Client: The target is an anti-sigma factor antagonist, and its site mixes greasy side chains with small polar serines and positively charged arginines and lysines. How can a minibinder cover the greasy parts without stranding polar groups away from water?

The target sequence is: MSTTFTARDDGDALIIHFDSPAGLNDFRNSSLRDSLYAAVQERETPQVALDLEQIDYLSSSGVAILVGLKRRIDTRNGKLVLFRVQPVVSDLLKVMKLDRYFPITADEPSALAALRPVPTN

The starting binder, 74 residues long, is: MLSEEEKEEIYDVAEEFFIESDKKGRLIPTIEELFAFLRKNGISEEVIEALAKKMKEKGITDESDLAQIFVDFN

Predicted starting complex, target first:
Amino acid sequence: MSTTFTARDDGDALIIHFDSPAGLNDFRNSSLRDSLYAAVQERETPQVALDLEQIDYLSSSGVAILVGLKRRIDTRNGKLVLFRVQPVVSDLLKVMKLDRYFPITADEPSALAALRPVPTN
Amino acid sequence: MLSEEEKEEIYDVAEEFFIESDKKGRLIPTIEELFAFLRKNGISEEVIEALAKKMKEKGITDESDLAQIFVDFN
């Protein structure tokens, strides 16, 4: 499999971990982008948690991939949550006014909790 | 006004634009560069004008805000 991200299931959730900043920001690796998109599009209703611990910067390619991933998840009525987001990255998302578009939690347990259906009254 | 098909085409072309900009070492591409890329990829002037109007309505005037074209046009 790709050396730039790993994916595992935890119940209904798909947890994706980037092995290095290049996994999100490497414009030269279009097969990575395609593989990442395919992983979420295989699922009927993707519930995805992205672990961004290794991501210490965000390029224009990185932004495009995050938004493209979110868009592909949303069209299937899924959810995307980011966790272990470094301050530089979260600040950049805020400057670009994408902070409300990408829910952020501190850790994996919080991300999994955020993916769970919200109780209805 | 932009149709859902026109929005999806814009999203796909803009995604490639950001990636191509990164390949060329442009960390903050300009709005003019985006529109030129859209034209090159077959987006009509009518659609580009509608996009530009929507961007102005949403306050997308700074290149750091440009990624918002993916978010606020739903």

Consultant: That calls for matching both shape and chemistry. All the structures and binding outcomes here come from computation, not measurement. Each variant is compared with the parent sequence, meaning the best binder so far.

Client: What does Ser64Glu do, in a binder loop?

Consultant: The starting binder has no reliable placement on the target, so Ser64 has no known partners. Predicted affinity stays about level, and the mutation is dropped. The added charge alone does not settle the binder into place.

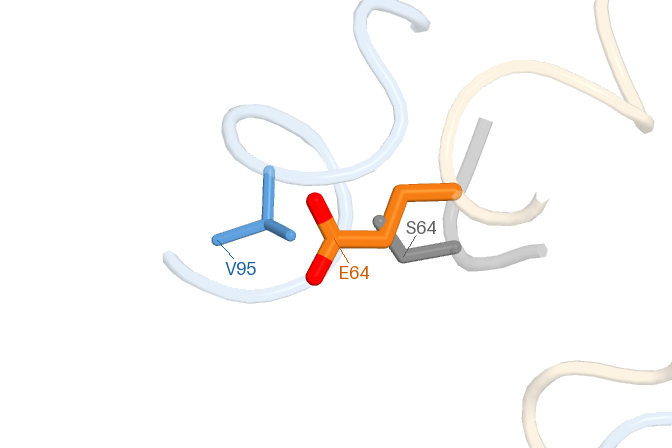
Ser64Glu is shown near target Val95, with the old side chain gray, the new one orange and the target's residues blue. Each close-up shows one of several predicted models, with close polar atoms joined by dashes; the description keeps to bonds found in a majority of the models.

Client: And Ile19Leu/Lys23Met, in helix 1?

Consultant: Neither original residue has contacts to go by. The pair is computed to be unfavorable. With no dependable complex before or after, the cause is unclear.

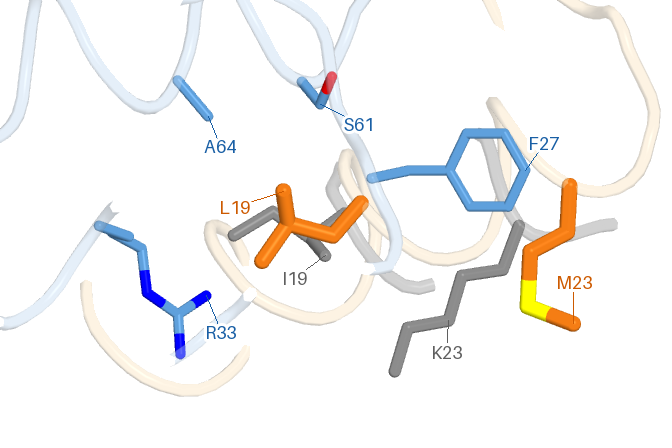
Ile19Leu/Lys23Met appears with target Phe27, Arg33, Ser61 and Ala64.

Client: What about Glu16Asp/Phe18Tyr/Phe70Asn/Val71Ala, across helices 1 and 4?

Consultant: Again the old contacts are unknown. Computed binding goes down, and the placement remains uncertain. Stripping hydrophobic bulk from helix 4 may hurt, but the four mutations cannot be separated.

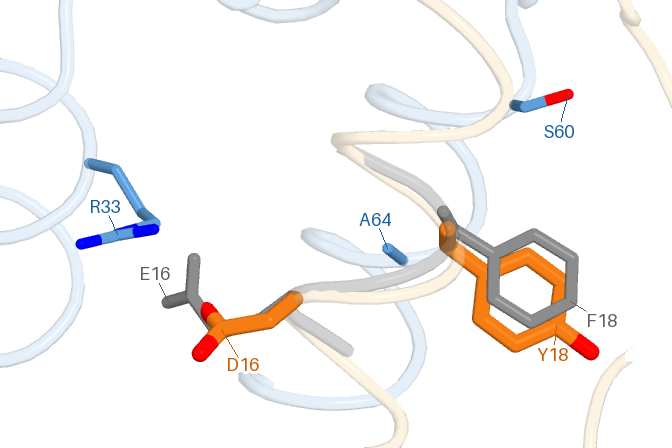
Phe18Tyr and Glu16Asp are drawn with target Arg33, Ser60 and Ala64.

Client: How does Tyr11Leu/Phe18Tyr fare?

Consultant: Both sit in helix 1, with no established partners. Predicted affinity rises, and this becomes the parent sequence. The binder now takes a definite position, with Leu11 against target Arg71 and Tyr18 against target Ser60 and Val63. Leucine may fit the arginine's hydrocarbon stem, while tyrosine's ring and hydroxyl may suit a partly polar patch, though neither can be credited alone.

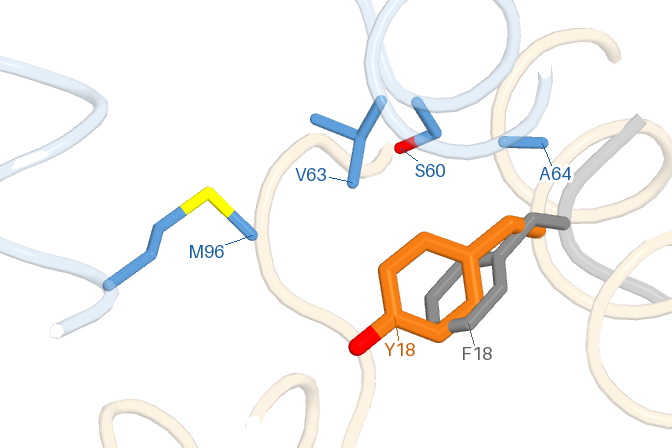
Phe18Tyr is shown among target Ser60, Val63, Ala64 and Met96.

Client: What happens with Leu11Glu?

Consultant: Leu11 rests on target Arg71. By the model, the variant is less likely to bind, and its placement becomes uncertain. Although glutamate could pair with arginine, this spot seems to prefer compact nonpolar contact.

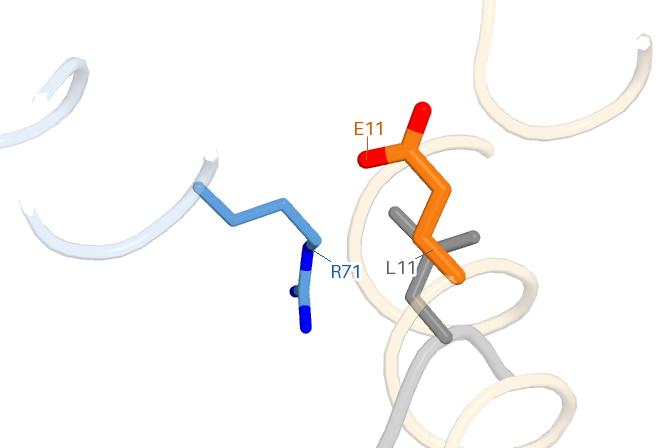
Leu11Glu is seen beside target Arg71.

Client: And Asp65Lys, in the loop before helix 4?

Consultant: Asp65 forms a salt bridge with target Lys97. Reversing the charge is computed to be favorable, and the mutation is kept. Lys65 lies against that same lysine, and binder Gln68 gains a hydrogen bond to its backbone. An exposed salt bridge is often worth little, so a small rearrangement may more than repay its loss.

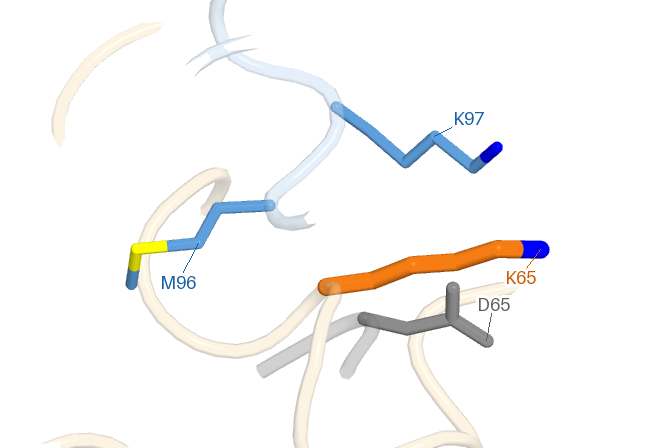
Asp65Lys appears with target Met96 and Lys97.

Client: What does Ala67Gly do in helix 4?

Consultant: Ala67 touches target Leu98. Computed binding goes down sharply, leaving no trustworthy complex. Glycine removes a methyl group and loosens the backbone, which this particular parent sequence apparently cannot absorb.

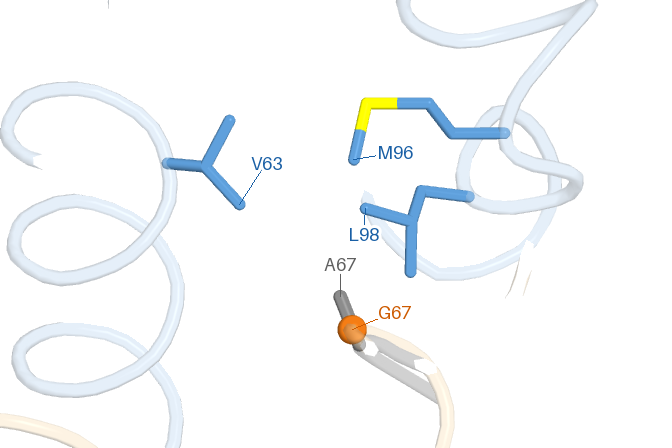
Ala67Gly is drawn with target Val63, Met96 and Leu98.

Client: How about Leu27Tyr/Phe70Tyr?

Consultant: Leu27, in the loop after helix 1, contacts target Ser59 and Leu92, while Phe70 in helix 4 meets target Val67 and Arg71. Predicted affinity falls steeply, and the binder loses its defined position. A ring may be too bulky at 27, or a hydroxyl costly to bury at 70.

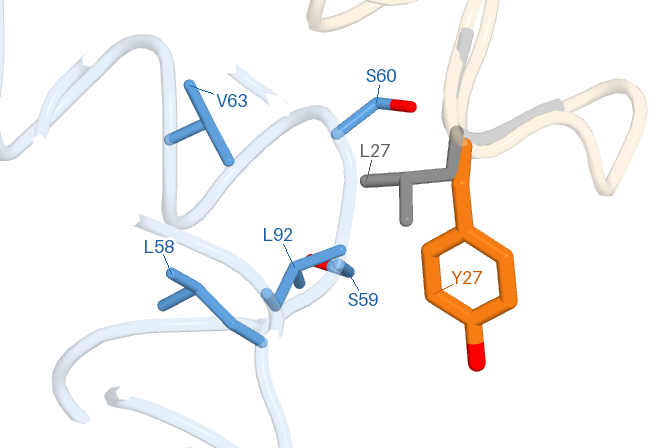
Leu27Tyr is shown with target Ser59, Ser60, Val63 and Leu92.

Client: What comes of Glu15Lys/Asp22His/Phe70Tyr/Asp72Glu?

Consultant: In helix 1, Glu15 pairs with target Arg71 and Arg72, and Asp22 hydrogen-bonds along target Ser59, Ser60 and Ser61. In helix 4, Phe70 covers target Val67 and Arg71, and Asp72 hydrogen-bonds to target Tyr101. The set is computed to be highly unfavorable, with no clear binding position. Lysine facing arginines and disruption of the serine bonds are both plausible causes.

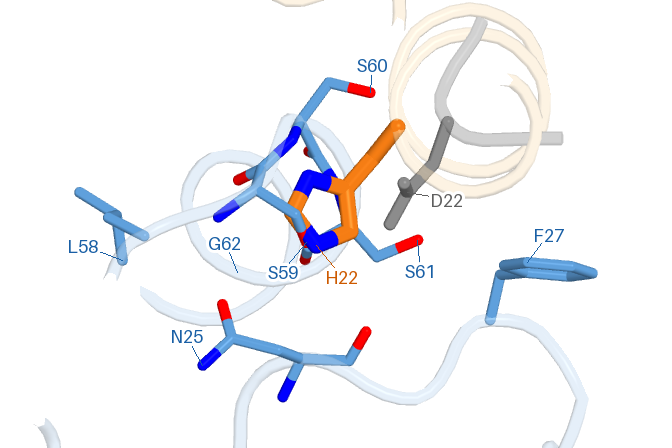
Asp22His is overlaid on the parent's pose, near target Phe27, Ser59, Ser60 and Ser61.

Client: And Glu8Gln/Lys23Thr/Leu27Ser/Phe70Tyr?

Consultant: Glu8 makes a salt bridge to target Arg71, and Lys23 leans on target Phe27. Leu27 and Phe70 contact the target around Leu92 and Val67, respectively. The model makes this variant far less likely to bind and cannot place it reliably. Losing a charge and nonpolar surface together could explain that.

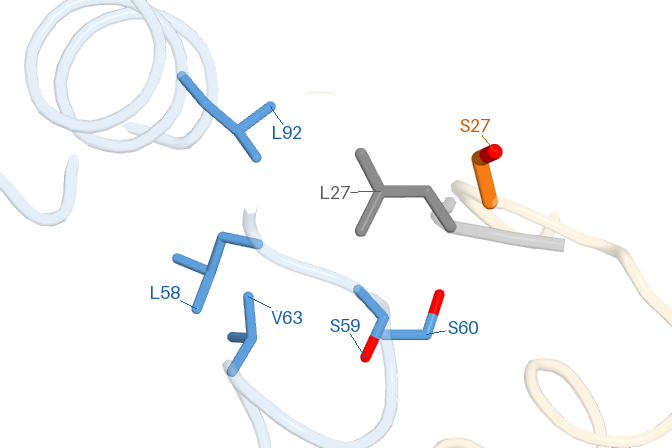
Leu27Ser appears among target Ser59, Ser60, Val63 and Leu92.

Client: What about Lys65Pro?

Consultant: Lys65 lies along target Lys97. Predicted affinity falls a long way, and no dependable contacts remain. Proline restricts the backbone, perhaps into a shape that serves poorly with the loop's present neighbors.

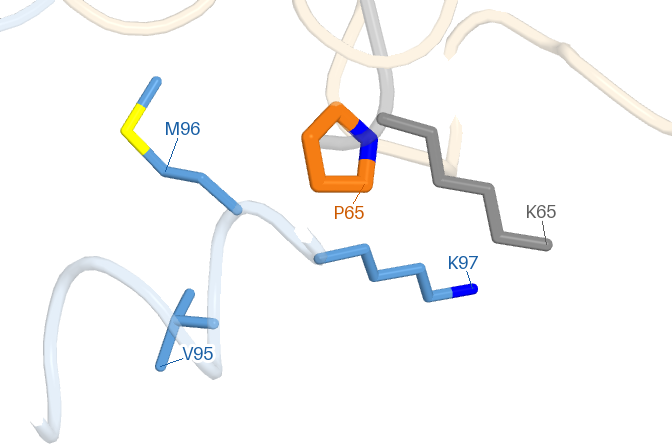
Lys65Pro is drawn beside target Val95, Met96 and Lys97.

Client: How does Asp12Ala/Glu15Tyr/Glu16Arg/Asp22Ser turn out?

Consultant: These helix 1 acids all have partners on the target: Arg71 for Asp12, Arg71 and Arg72 for Glu15, Arg33 for Glu16, and the serines for Asp22. Computed binding drops heavily, with no settled complex. The helix probably needs negative charge against this basic surface, though each acid's share is unknown.

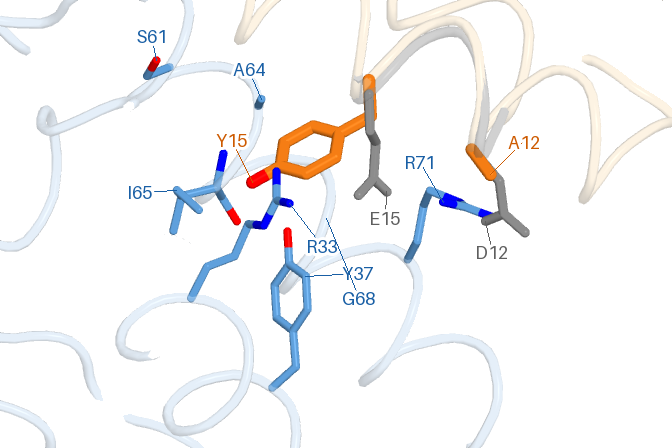
Glu15Tyr and Asp12Ala are overlaid on the parent's pose, with target Arg33, Ala64, Gly68 and Arg71.

Client: And Leu11Tyr/Tyr18Phe, which restores two starting residues?

Consultant: Leu11 contacts target Arg71, while Tyr18 sits on target Ser60 and Val63, with a backbone hydrogen bond to that serine. The reversal is computed to be strongly unfavorable, and the placement is lost. That supports the importance of the Leu11 and Tyr18 pair without showing which matters more.

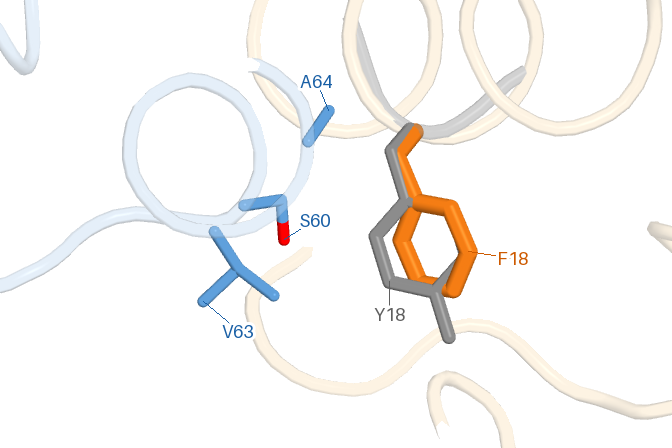
Tyr18Phe is shown with target Ser60, Val63 and Ala64.

Client: What does Glu16Gln/Asp22Asn/Arg26Asp/Phe70Ile give?

Consultant: Glu16 pairs with target Arg33, Asp22 bonds to the serines, loop residue Arg26 has a backbone hydrogen bond with target Ser60, and Phe70 meets target Val67 and Arg71. Binding becomes much less likely, by the model, and no firm position emerges. Amides may be poor substitutes for the acids, but the other two mutations could equally be responsible.

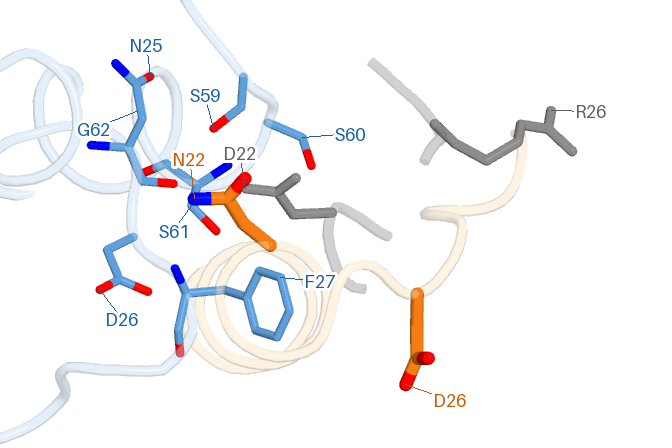
Asp22Asn and Arg26Asp are overlaid on the parent's pose, near target Phe27, Ser59, Ser60 and Ser61.

Client: What about Glu32Lys/Lys54His/Ser64Glu/Lys65Pro?

Consultant: Glu32 in helix 2 and Lys54 in helix 3 have no lasting contact with the target. Ser64 grazes target Val95 and Met96, and Lys65 rests on target Lys97. Predicted affinity rises greatly, and all four mutations enter the parent sequence.

Glu64 now forms a salt bridge with target Lys97. Pro65 and binder Ile28 press on target Met96, whose backbone gains a hydrogen bond from binder Gln68. Some contacts go, including binder Glu16's bridge to target Arg33. Neither loop mutation helps alone in its earlier setting, so proline may be positioning the glutamate, although the other two mutations could contribute.

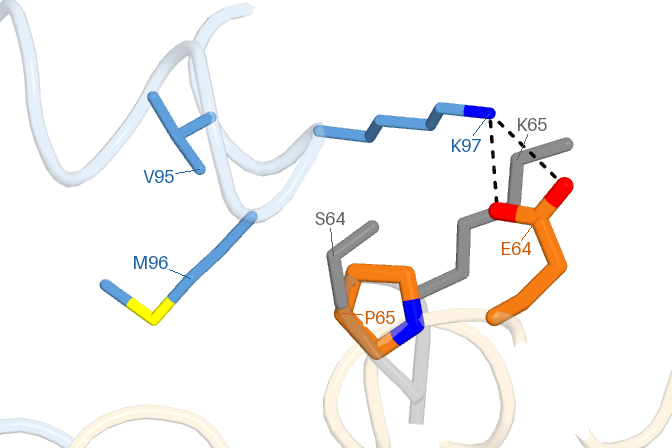
Lys65Pro and Ser64Glu appear with target Val95, Met96 and Lys97.

Client: What does Ala67Gly do in this parent sequence?

Consultant: Ala67 still touches target Leu98. This time computed binding goes up, and glycine is carried forward. It only brushes target Met96, Lys97 and Leu98, but binder Ile19, Pro65 and Phe70 gain contacts with target Ala64, Lys97 and Tyr101, respectively, while binder Gln68 loses its hydrogen bonds to the target backbone. With the neighboring loop altered, removing the methyl may let the binder settle differently.

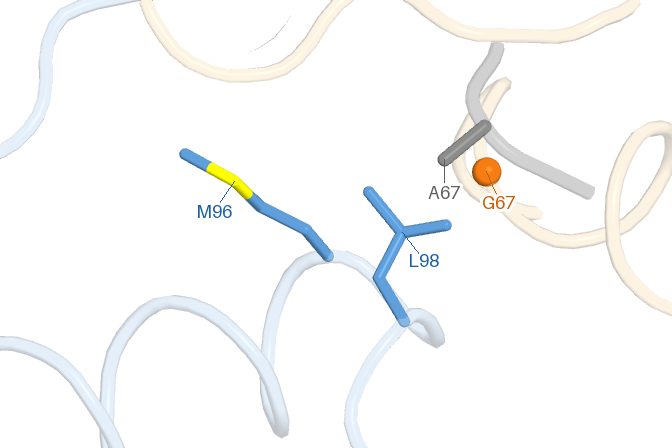
Ala67Gly is seen beside target Met96 and Leu98.

Client: And Lys23Leu/Gly67Trp?

Consultant: Lys23 lies on target Phe27, and Gly67 skims target Met96 through Leu98. The pair is computed to be very unfavorable, with no reliable placement. Tryptophan probably lacks room, though the mutation at 23 may share the blame.

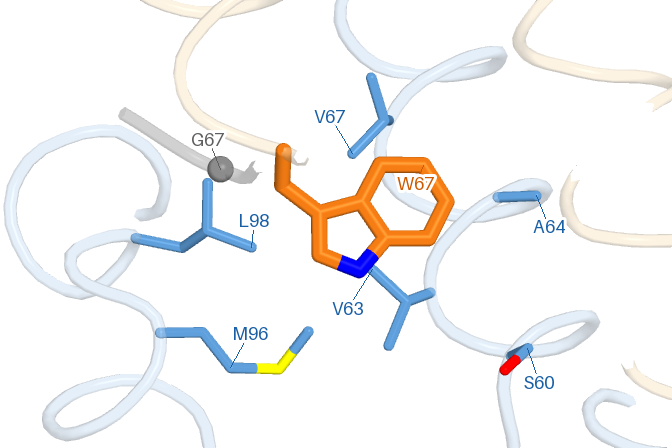
Gly67Trp is drawn among target Val63, Val67, Met96 and Leu98.

Client: How does Gly67Gln compare?

Consultant: It replaces the same light contact with that target loop. Predicted affinity falls markedly. Gln67 hydrogen-bonds to the backbone of target Met96 and touches both Met96 and Leu98. However, binder Pro65 loses target Met96 and Lys97, and binder Ile28 loses target Val95. The longer side chain seems to prop the surfaces apart.

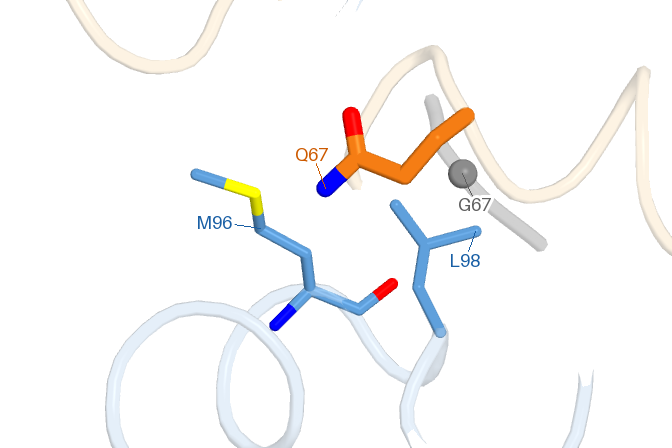
Gly67Gln is shown with target Met96 and Leu98.

Client: What happens with Asp12Glu?

Consultant: Asp12 forms a salt bridge with target Arg71. Computed binding is essentially unchanged, so the parent sequence stays. Glu12 hardly touches the arginine, but binder Glu15 gains contact with target Gly68, and binder Glu16 regains its bridge to target Arg33. These shifts may cancel out.

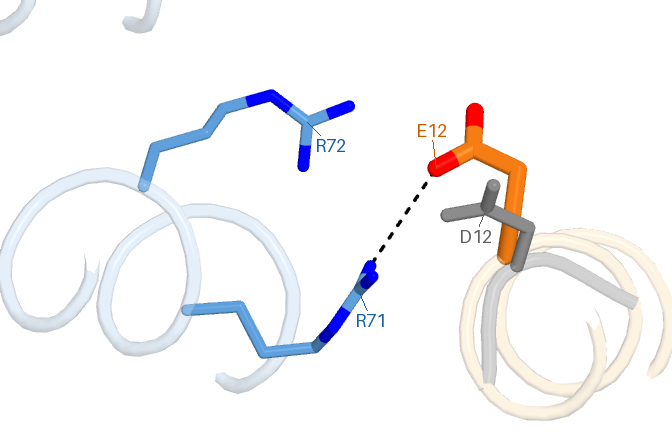
Asp12Glu appears beside target Arg71 and Arg72.

Client: Which design comes out best overall?

Consultant: It carries Tyr11Leu/Phe18Tyr/Glu32Lys/Lys54His/Ser64Glu/Asp65Pro/Ala67Gly. Its predicted binding is far better than the starting binder's, and its interface is modelled with confidence.

Its sequence is: MLSEEEKEEILDVAEEFYIESDKKGRLIPTIKELFAFLRKNGISEEVIEALAKHMKEKGITDEEPLGQIFVDFN

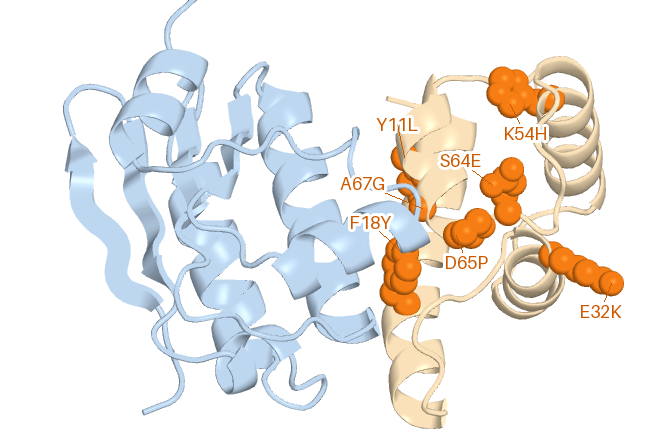
The whole final complex shows the target in pale blue and the binder in pale orange, with side chains that differ from the start as orange spheres.

Client: So what does this target want from a binder?

Consultant: The predictions favor an acidic helix 1, with Glu8, Asp12 and Glu15 around target Arg71, Glu15 also reaching target Arg72, and Asp22 hydrogen-bonding to target Ser59 and Ser61. Among those acids, they favor Leu11 against target Arg71 together with Tyr18 over target Ser60, Val63, Ala64 and Val67.

Nonpolar side chains cover much of the rest. Binder Leu27 and Ile28 meet target Met96, while binder Phe70 and Val71 meet target Tyr101. At target Met96 and Lys97, the preferred binder combination is an acid at 64, proline at 65 and glycine at 67, although that proline and that glycine are each computed to be unfavorable alone in an earlier parent sequence.

The predictions argue against glutamate at binder position 11 and long side chains at 67. Less certainly, because the mutations come in groups, they also argue against stripping the acids from helix 1 or replacing binder Leu27 and Phe70.